Client: Which surface of the target, a bacterial OsmC family protein, does the binder cover?

Consultant: It lies across a helical stretch near the N-terminus, the loop that follows and the edges of two strands. All structures and outcomes here are computed rather than measured, with each mutation's effect judged from how a model rates the predicted interface.

Client: These are the sequences.

Target: MKSRRDLKEIIESRVRLFKKKPEAAQYRPTVVTEWKGGLLNENKIRDHILLSDYPSPAGGDNKAPNPMEALLAALGSCVSAVYVEYAATLDMKLDSVTVELSGAIDLRGLFNVDPDVSPGFEKISYTVTIKTSEPKEKMDELISLAESHCPVSDSLKRVVAVDRKVNVEPTGSD

Starting binder, with three helices: NEELKEILEKMIDAAVEAAKNSEGLSFEQKSRITQTYLDVSDIYNSVDIGNMEKAEELLKKFLAQ

Folding the sequences together gives this model.
């Protein structure tokens, strides 16, 4: 596990490189989602696997969180990471970081019950709780930096283009 | 050293360019490109920080794959 000092050195090294060579900052993550039957999916991300499912009332087997819950977990993880990262660059010690998230979805959208109901989150809320002995003024600086540099939060707060292609390949079965 | 850092920067450039041109590649190929970008970046950071023991360890692992 990397110490706060180790994390600061890594971040500063990346900042030096990206200032010198902006093209080195181009990062292209990729994911493949493979359906495993029912509502269970395997998401392969390099050498990592994330599962998704649905709870029993929605027809799943509850083997993993559903995709809406996973979106909240991705947001919470990114918010926590930017707080820890910027605290490291500011030489601040955090004793704990907890992000509690909730969202509101009207399932009539997903289930096509009412065409005027959008299927996505109507609202997402989160509360960050930080335990620290650092002074409030330093905390205000940390909050400003962390809350303006989260990639997942930023991707949810503005319109991001989602291009899609659908390929239907016949299986040859009768 | 500065010469090693220049080599690693060119390798990062190559991985970035490969990722830009990766439409139509398999998931495994795209995943390997992303992993290469990350692995070379890790070596670069170690050299840039001055942790040459870690840099050598990471480079050895990268070349063995």
């Amino acid at each position: 596990m990397k110490s706060r000092r180790d994390l600061k050195e890594i971040i500063e090294s990346r900042v030096r490189l990206f200032k010198k060579k902006p093209e080195a900052a181009q990062y292209r993550p990729t994911v493949v989602t493979e359906w495993k039957g029912g509502l269970l999916n395997e998401n392969k991300i390099r050498d990592h696997i994330l599962l998704s499912d649905y709870p029993s009332p929605a027809g799943g087997d509850n083997k993993a969180p559903n995709p809406m819950e996973a979106l909240l977990a991705a947001l919470g993880s990114c918010v926590s990471a930017v707080y820890v990262e910027y605290a490291a660059t500011l030489d601040m010690k955090l004793d704990s970081v907890t992000v509690e998230l909730s969202g509101a979805i009207d399932l009539r959208g997903l289930f096509n019950v009412d065409p005027d109901v959008s299927p996505g989150f109507e609202k997402i809320s989160y509360t960050v709780t930080i335990k620290t002995s650092e002074p409030k003024e330093k905390m205000d600086e940390l909050i400003s930096l962390a809350e303006s540099h989260c990639p997942v939060s930023d991707s949810l707060k503005r319109v991001v283009a989602v291009d899609r292609k659908v390929n239907v390949e016949p299986t040859g079965s009768d | 050293n500065e010469e090693l850092k220049e080599i690693l920067e060119k390798m990062i450039d190559a991985a970035v360019e490969a990722a830009k041109n990766s439409e139509g590649l398999s998931f495994e190929q795209k995943s390997r490109i992303t992993q290469t970008y990350l692995d070379v970046s890790d070596i670069y950071n170690s050299v840039d920080i001055g942790n040459m023991e870690k840099a050598e360890e990471l480079l050895k692992k990268f070349l063995a794959q």

Round 1 is V16A/Q35V/Y44H. Val16 in the binder's first helix rests against target Gln26. In its second helix, Gln35 hydrogen-bonds to target Arg46 and Tyr44 leans on target Leu17.

Consultant: The predicted effect is strongly negative, so the starting design stays. The model finds no convincing placement for the binder. Shrinking two side chains and removing a hydrogen-bonding group may cost too much at once, but the blame cannot be divided.

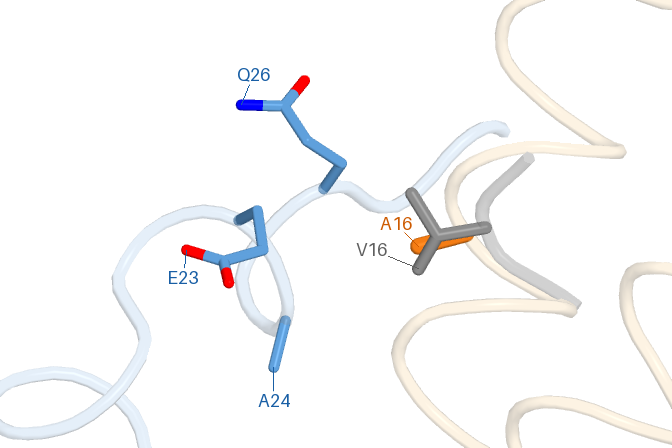
V16A beside target Glu23, Ala24 and Gln26, with the old side chain gray, the new one orange and the target's residues blue. Each close-up shows one of several predicted models, with close polar atoms joined by dashes; the text counts only contacts that most of the models share.

Client: Round 2 is K54L, in the third helix, where the lysine has no lasting contact with the target.

Consultant: This is predicted to be beneficial and becomes the best design so far. Leu54 nestles against target Arg4 and Arg5. Binder Asn51 gains a hydrogen bond to the backbone of Arg4, and binder Glu57 a salt bridge to its side chain. Leucine probably suits the arginines' hydrocarbon stems, whereas lysine brings a like charge.

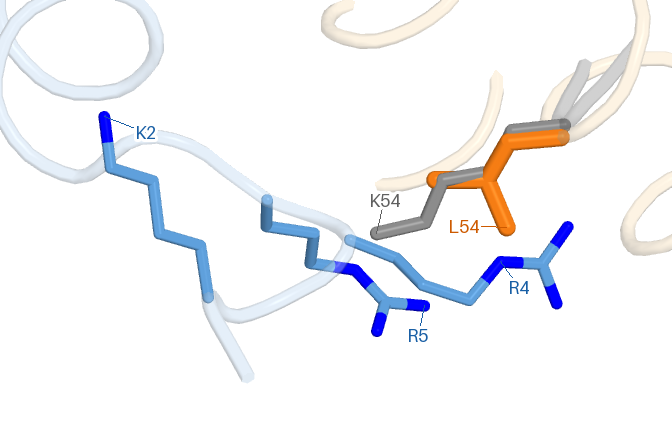
K54L with target Lys2, Arg4 and Arg5.

Client: Round 3 is F27Y/Y37H/D48L/L58I. In the second helix, Phe27 sits against target Thr30, Val31, Val32 and Lys44, while Tyr37 touches target Tyr27 and hydrogen-bonds to the Ala24 backbone. Asp48 bonds to target Ser13 and Arg16. Leu58, in the third helix, only grazes target Arg5.

Consultant: Predicted affinity is far lower, and the set is dropped. No reliable complex emerges. Leucine cannot replace Asp48's hydrogen bond and salt bridge, but the other mutations could matter as much.

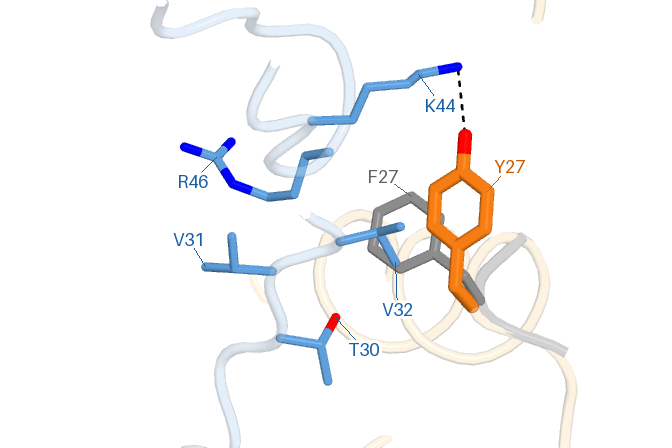
F27Y with target Thr30, Val31, Val32, Lys44 and Arg46.

Client: Round 4 is T34E. This second-helix threonine hydrogen-bonds to the backbone of target Arg28.

Consultant: It is expected to help, and it is kept alongside Leu54. Glu34 forms a salt bridge with target Arg46, hydrogen-bonds to Tyr27 and the Thr30 backbone, and lies against Tyr27, Pro29 and Arg46. The longer, acidic side chain seems to reach a cluster of hydrogen-bond donors that threonine cannot.

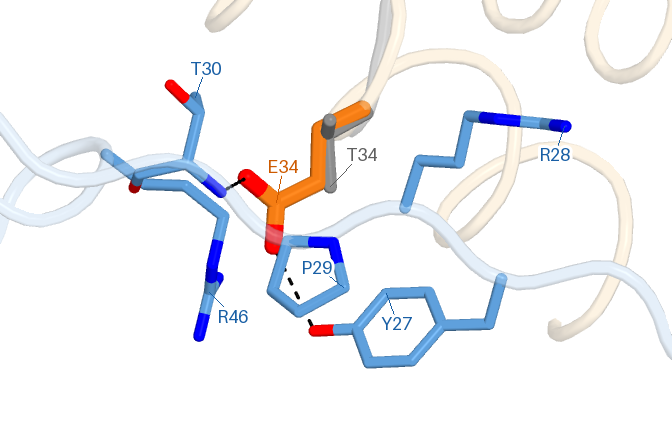
T34E with target Tyr27, Arg28, Pro29, Thr30 and Arg46.

Client: Round 5 is K20P. The binder's Lys20, late in the first helix, lies against target Arg28.

Consultant: That gives a poorer predicted binder, so lysine stays. Proline still touches Arg28, and the contacts do not explain the loss. Having no backbone amide hydrogen, it may disturb the helix.

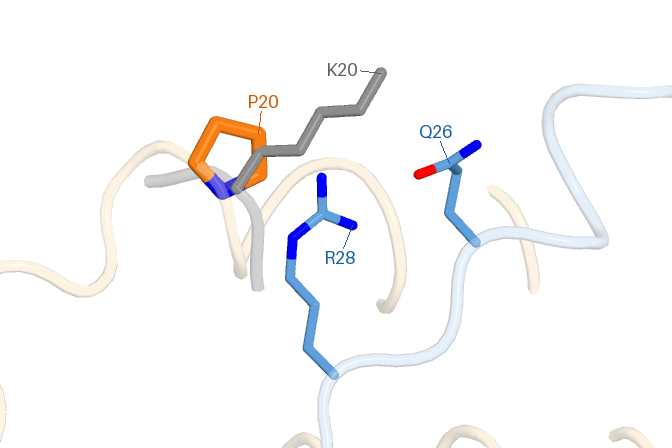
K20P with target Gln26 and Arg28.

Client: Round 6 is E9K. Binder Glu9, in the first helix, touches target Leu17 and Lys21 and forms a salt bridge with target Lys20.

Consultant: The mutation is predicted to be strongly deleterious and is discarded. Lys9 still touches Leu17 and Lys21, but the salt bridge is gone. A positive charge is probably unwelcome beside the target's lysines.

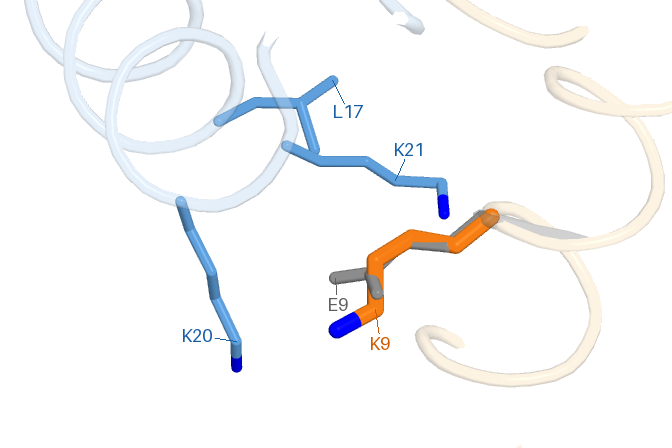
E9K with target Leu17, Lys20 and Lys21.

Client: Round 7 is S46Q, at a second-helix serine with no consistent target contact.

Consultant: It is predicted to be neutral and is not adopted. Gln46 only brushes target Arg4, Arg5 and Ile10. Binder Asn45 loses its packing against target Ser13, and binder Ile49 slips off Ile10 and Ser13, with little apparent consequence.

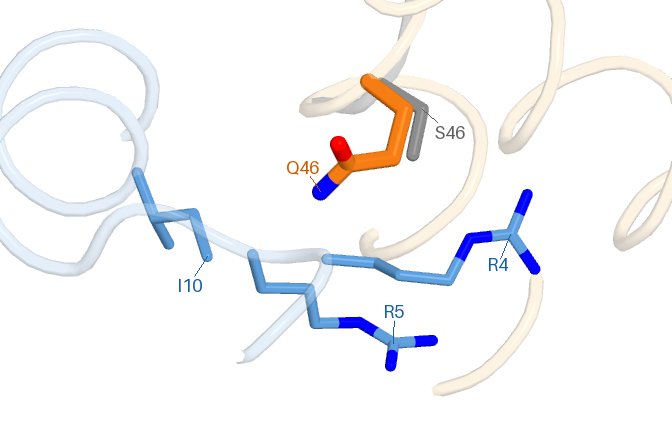
S46Q with target Arg4, Arg5 and Ile10.

Client: Round 8 is E34R/N45R/L58M. Glu34 holds its network around target Arg46, Asn45 in the second helix hydrogen-bonds to target Ser13, and Leu58 skims target Arg5.

Consultant: These are expected to hurt badly, and none is kept. The binder's position becomes too uncertain to read contacts from. Adding arginines near the target's own arginines plausibly causes repulsion, though no mutation is isolated.

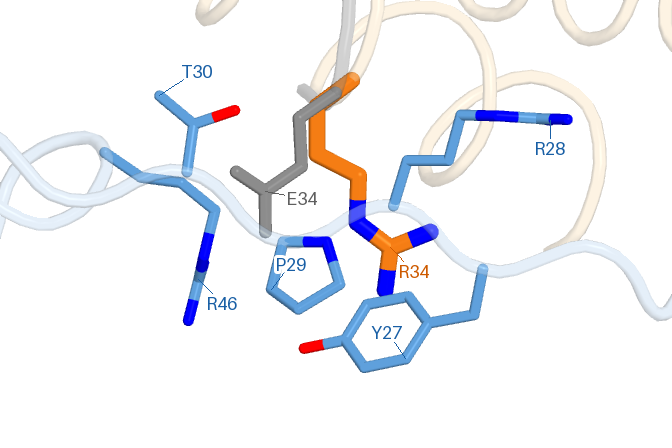
E34R with target Tyr27, Arg28, Pro29, Thr30 and Arg46.

Client: Round 9 is D13L/S41I/N45V. Asp13, in the first helix, has a salt bridge with target Lys21. In the second, Ser41 hardly reaches target Arg14, and Asn45 bonds to target Ser13.

Consultant: The predicted effect is positive, and all three enter the best design so far. Leu13 settles against target Glu23 and Ala24, Ile41 against Arg14, and Val45 against Ile10 and Ser13. Binder Asp42 and Ser46 gain hydrogen bonds to target Arg5, and binder Glu9 packs against target Lys20, while Ile49 leaves Ile10 and Ser13. Nonpolar packing seems to outweigh the lost polar bonds, but the credit belongs to the set.

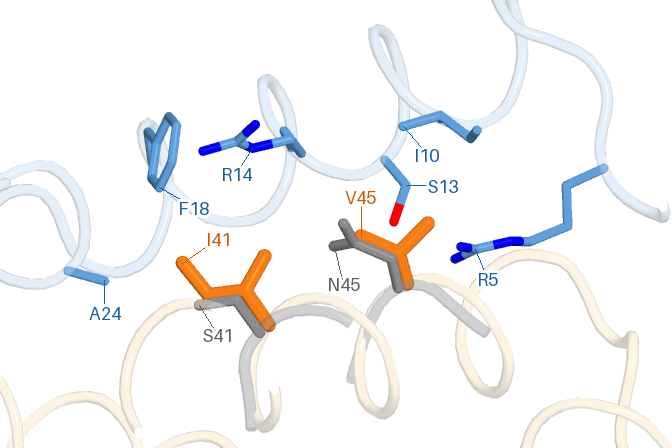
N45V and S41I with target Arg5, Ile10, Ser13, Arg14, Phe18 and Ala24.

Client: Round 10 is K20P/V45A/L54K. Binder Lys20 touches target Arg28, Val45 covers target Ile10 and Ser13, and Leu54 rests on target Arg4 and Arg5.

Consultant: This is a much poorer predicted binder and is set aside. Pro20 still meets Arg28, but Ala45 scarcely reaches Ser13 and Lys54 has no stable partner. Binder Asp42 and Ser46 release target Arg5. New contacts, including a salt bridge from Asp42 to target Arg14, do not compensate. Earlier rounds disfavor both Pro20 and Lys54, so alanine's share is unclear.

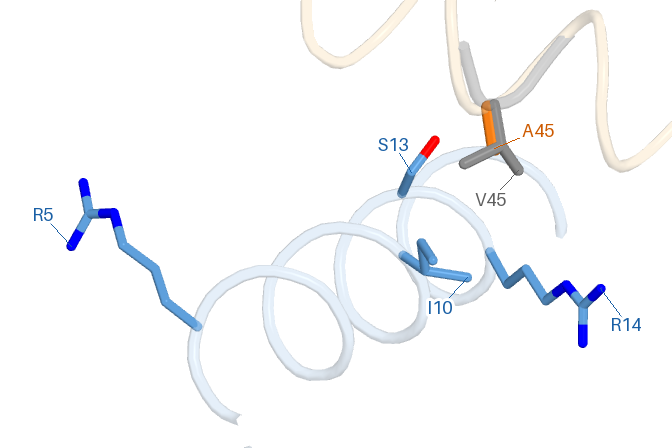
V45A with target Arg5, Ile10, Ser13 and Arg14.

Client: Round 11 is F27I/S31Q/S46W/N51D. Phe27 spans target Thr30, Val31, Val32 and Lys44, and nearby Ser31 brushes target Thr30 and Arg46. Ser46 hydrogen-bonds to target Arg5, and Asn51, in a loop, to the backbone of target Arg4.

Consultant: Predicted affinity is lower, so these are left behind. Ile27 keeps only Thr30 and Val32, while Asp51 loses the backbone bond and binder Leu54 comes off Arg4. Gln31 does bond to the backbone of target Lys44, and Trp46 lies against Arg5 and Ile10. The losses at both ends of the interface may outweigh those gains.

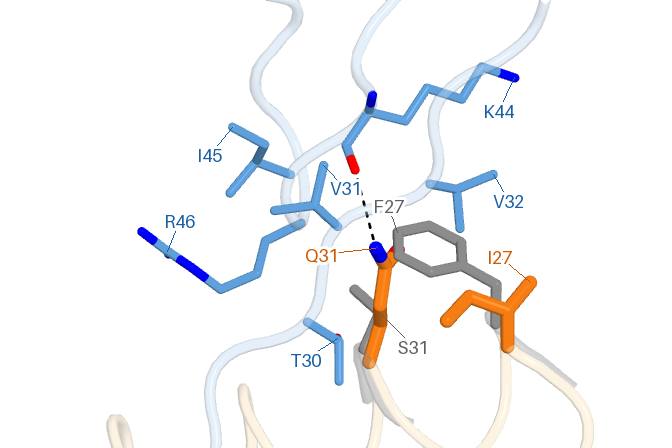
F27I and S31Q with target Thr30, Val31, Val32, Lys44, Ile45 and Arg46.

Client: Round 12 is E23D, in the loop after the binder's first helix. The glutamate has no regular partner on the target.

Consultant: Predicted affinity is essentially unchanged, and Glu23 stays. Aspartate finds no partner either, as might be expected from shortening an unengaged side chain while keeping its charge.

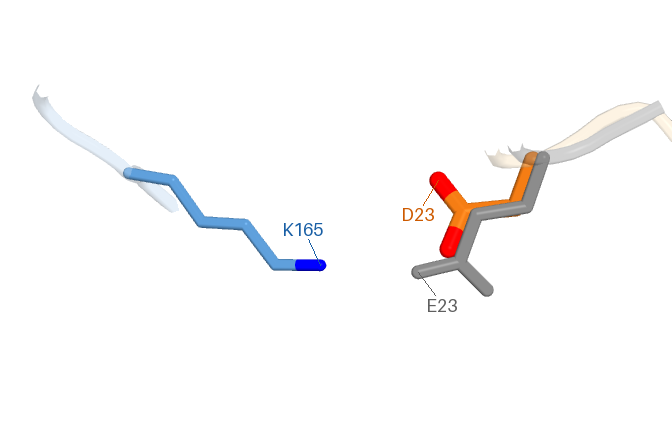
E23D with target Lys165.

Client: Round 13 is E34T/V45N/S46T/L54K. Glu34 anchors the network around target Arg46, Val45 touches target Ile10 and Ser13, Ser46 bonds to target Arg5, and Leu54 lies on target Arg4 and Arg5.

Consultant: The combination is predicted to be highly deleterious and is not retained. Thr34 returns to a bond with the backbone of target Arg28, and Asn45 bonds to Ser13 and Arg14. Thr46 and Lys54 make no sustained contact, and binder Asp42 loses Arg5. Undoing the gains of rounds 2 and 4 probably explains much of this.

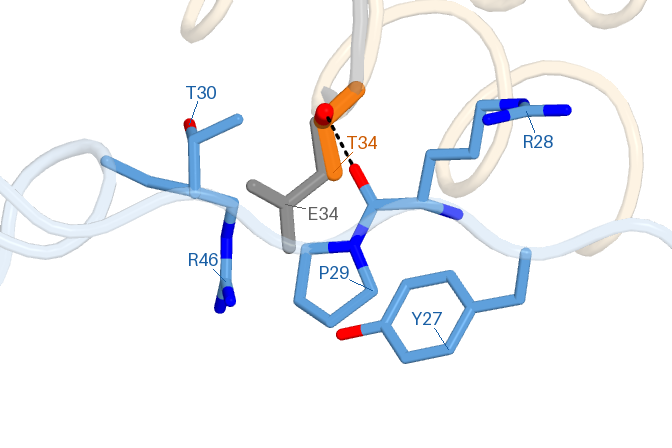
E34T with target Tyr27, Arg28, Pro29, Thr30 and Arg46.

Client: Round 14 is E23D/R32K/S46Q/K61A. Ser46 hydrogen-bonds to target Arg5. Glu23 in the loop, Arg32 in the second helix and Lys61 in the third have no persistent target contacts.

Consultant: The result is a better predicted binder, and it becomes the best design so far. The contacts do not show why. Gln46 only skims target Arg4, Arg5 and Ile10, the other three remain unengaged, and binder Asp42 and Ile49 each lose a contact with Arg5. E23D and S46Q were neutral alone in earlier designs. Removing Lys61's charge might suit this basic surface, but that is a guess.

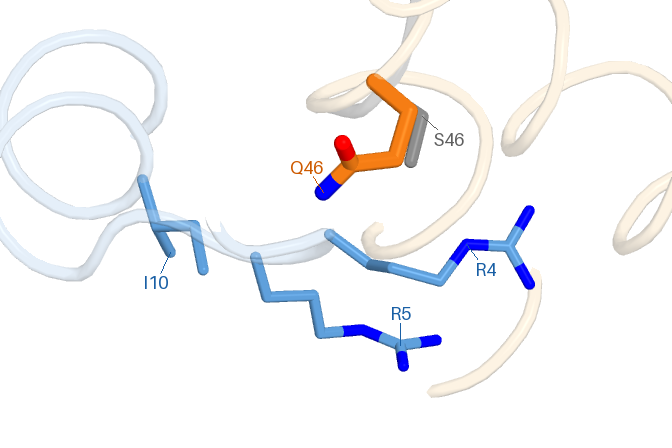
S46Q with target Arg4, Arg5 and Ile10.

Client: Round 15 is E9S/V45L/D48E. Glu9 touches target Leu17 and pairs with target Lys20, Val45 sits on target Ile10 and Ser13, and Asp48 bonds to target Ser13 and Arg16.

Consultant: Predicted affinity falls sharply, and the set is rejected. Ser9 touches target Lys21 but makes no salt bridge. Glu48 keeps the bridge to Arg16 and loses the hydrogen bond to Ser13. Leu45 extends to target Arg14, which binder Ile41 no longer touches. Lost polar bonds and crowding could both contribute.

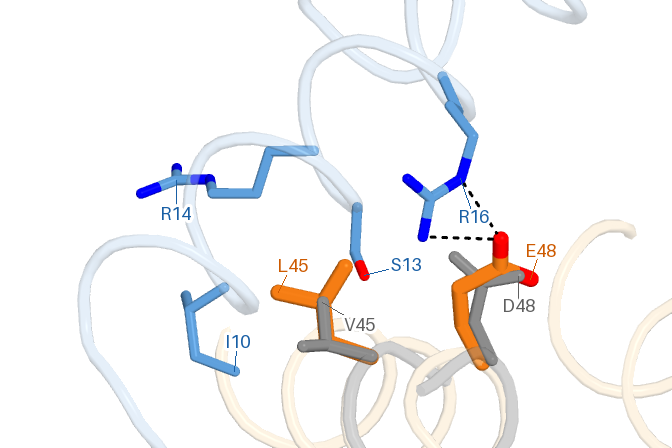
V45L and D48E with target Ile10, Ser13, Arg14 and Arg16.

Client: Round 16 is E9Q alone, again at the glutamate that touches target Leu17 and pairs with target Lys20.

Consultant: It is expected to hurt, so glutamate remains. Gln9 keeps Leu17 but loses Lys20, and binder Ile41 comes off target Arg14. Glutamine has nearly the same shape, which suggests that the negative charge itself matters.

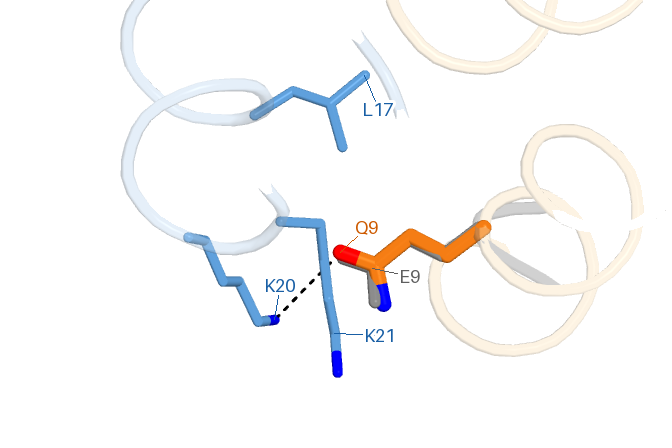
E9Q with target Leu17, Lys20 and Lys21.

Client: Round 17 is L13D/V45H/L54K/E57K. Leu13 touches target Glu23 and Ala24, and Val45 target Ile10 and Ser13. In the third helix, Leu54 covers target Arg4 and Arg5, and Glu57 pairs with Arg4.

Consultant: The predicted effect is heavily negative, and nothing carries over. Asp13 regains its salt bridge with target Lys21, and His45 bonds to Ser13 while touching Arg14 and Leu17. But Lys54 sits near target Lys2, Lys57 has no partner, and binder Asp42 and Asn51 lose their bonds to Arg5 and Arg4. Added positive charge probably repels the target's N-terminus, though the other mutations may contribute.

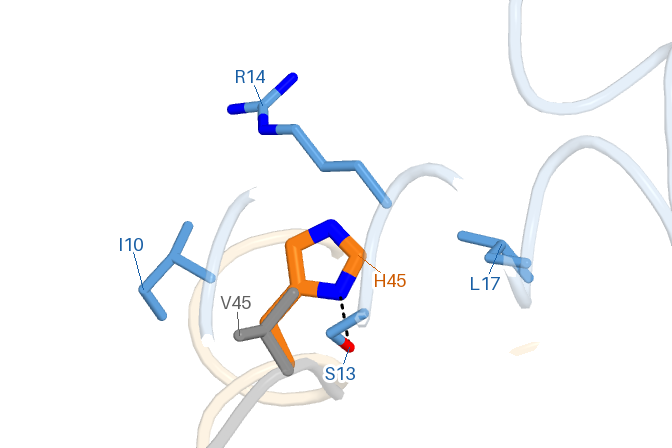
V45H with target Ile10, Ser13, Arg14 and Leu17.

Client: Round 18 tries E9K in this later design, where Glu9 still contacts target Leu17 and Lys20.

Consultant: It makes a poorer predicted binder and is not kept. Lys9 touches Leu17 but puts a like charge beside target Lys20. Binder Ile41 trades target Arg14 for Phe18, Asp42 gains a bridge to Arg4, and Leu54 leaves Arg5. As in round 6, reversing the charge is the likely cause.

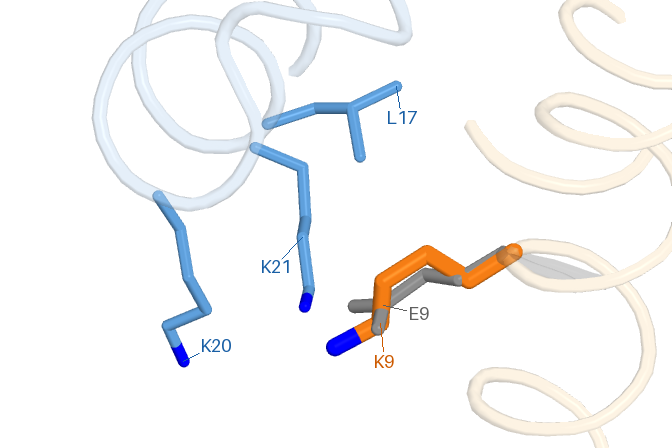
E9K with target Leu17, Lys20 and Lys21.

Client: Which design is best overall?

Consultant: The one from round 14, carrying D13L/E23D/R32K/T34E/S41I/N45V/S46Q/K54L/K61A. It is a far better predicted binder than the start, with a confidently modelled interface.

Final binder: NEELKEILEKMILAAVEAAKNSDGLSFEQKSKIEQTYLDVIDIYVQVDIGNMELAEELLKAFLAQ

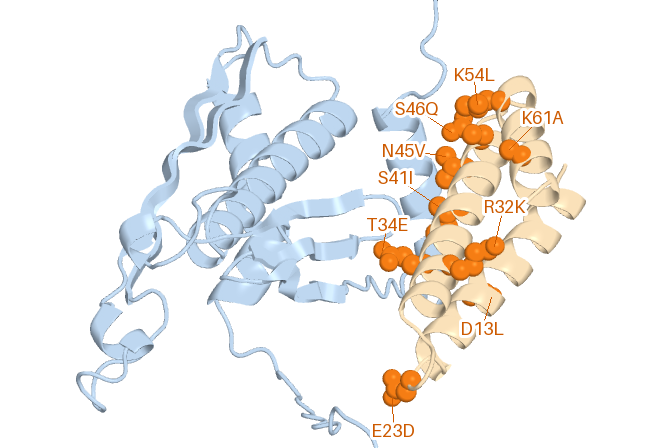
The whole final complex, with the target pale blue, the binder pale orange and side chains that differ from the start as orange spheres.

Client: What does this target want from a binder?

Consultant: The predictions favor acids facing its basic residues, with nonpolar packing between them. Single mutations give the clearest support to Glu9 opposite target Lys20, Glu34 reaching target Tyr27 and Arg46, and Leu54 against target Arg4 and Arg5.

Hydrophobic Leu13, Ile41 and Val45 are favored as a group. The modelled interface also uses binder Phe27 on the target's strands, Tyr37 and Tyr44 on target Tyr27 and Leu17, and binder Asp42, Asp48 and Glu57 paired with target arginines, although none is tested alone.

The predictions argue against lysine at binder positions 9 and 54, an uncharged residue at 9 and proline at 20. Less certainly, they also disfavor positive charge at 34, 45 and 57.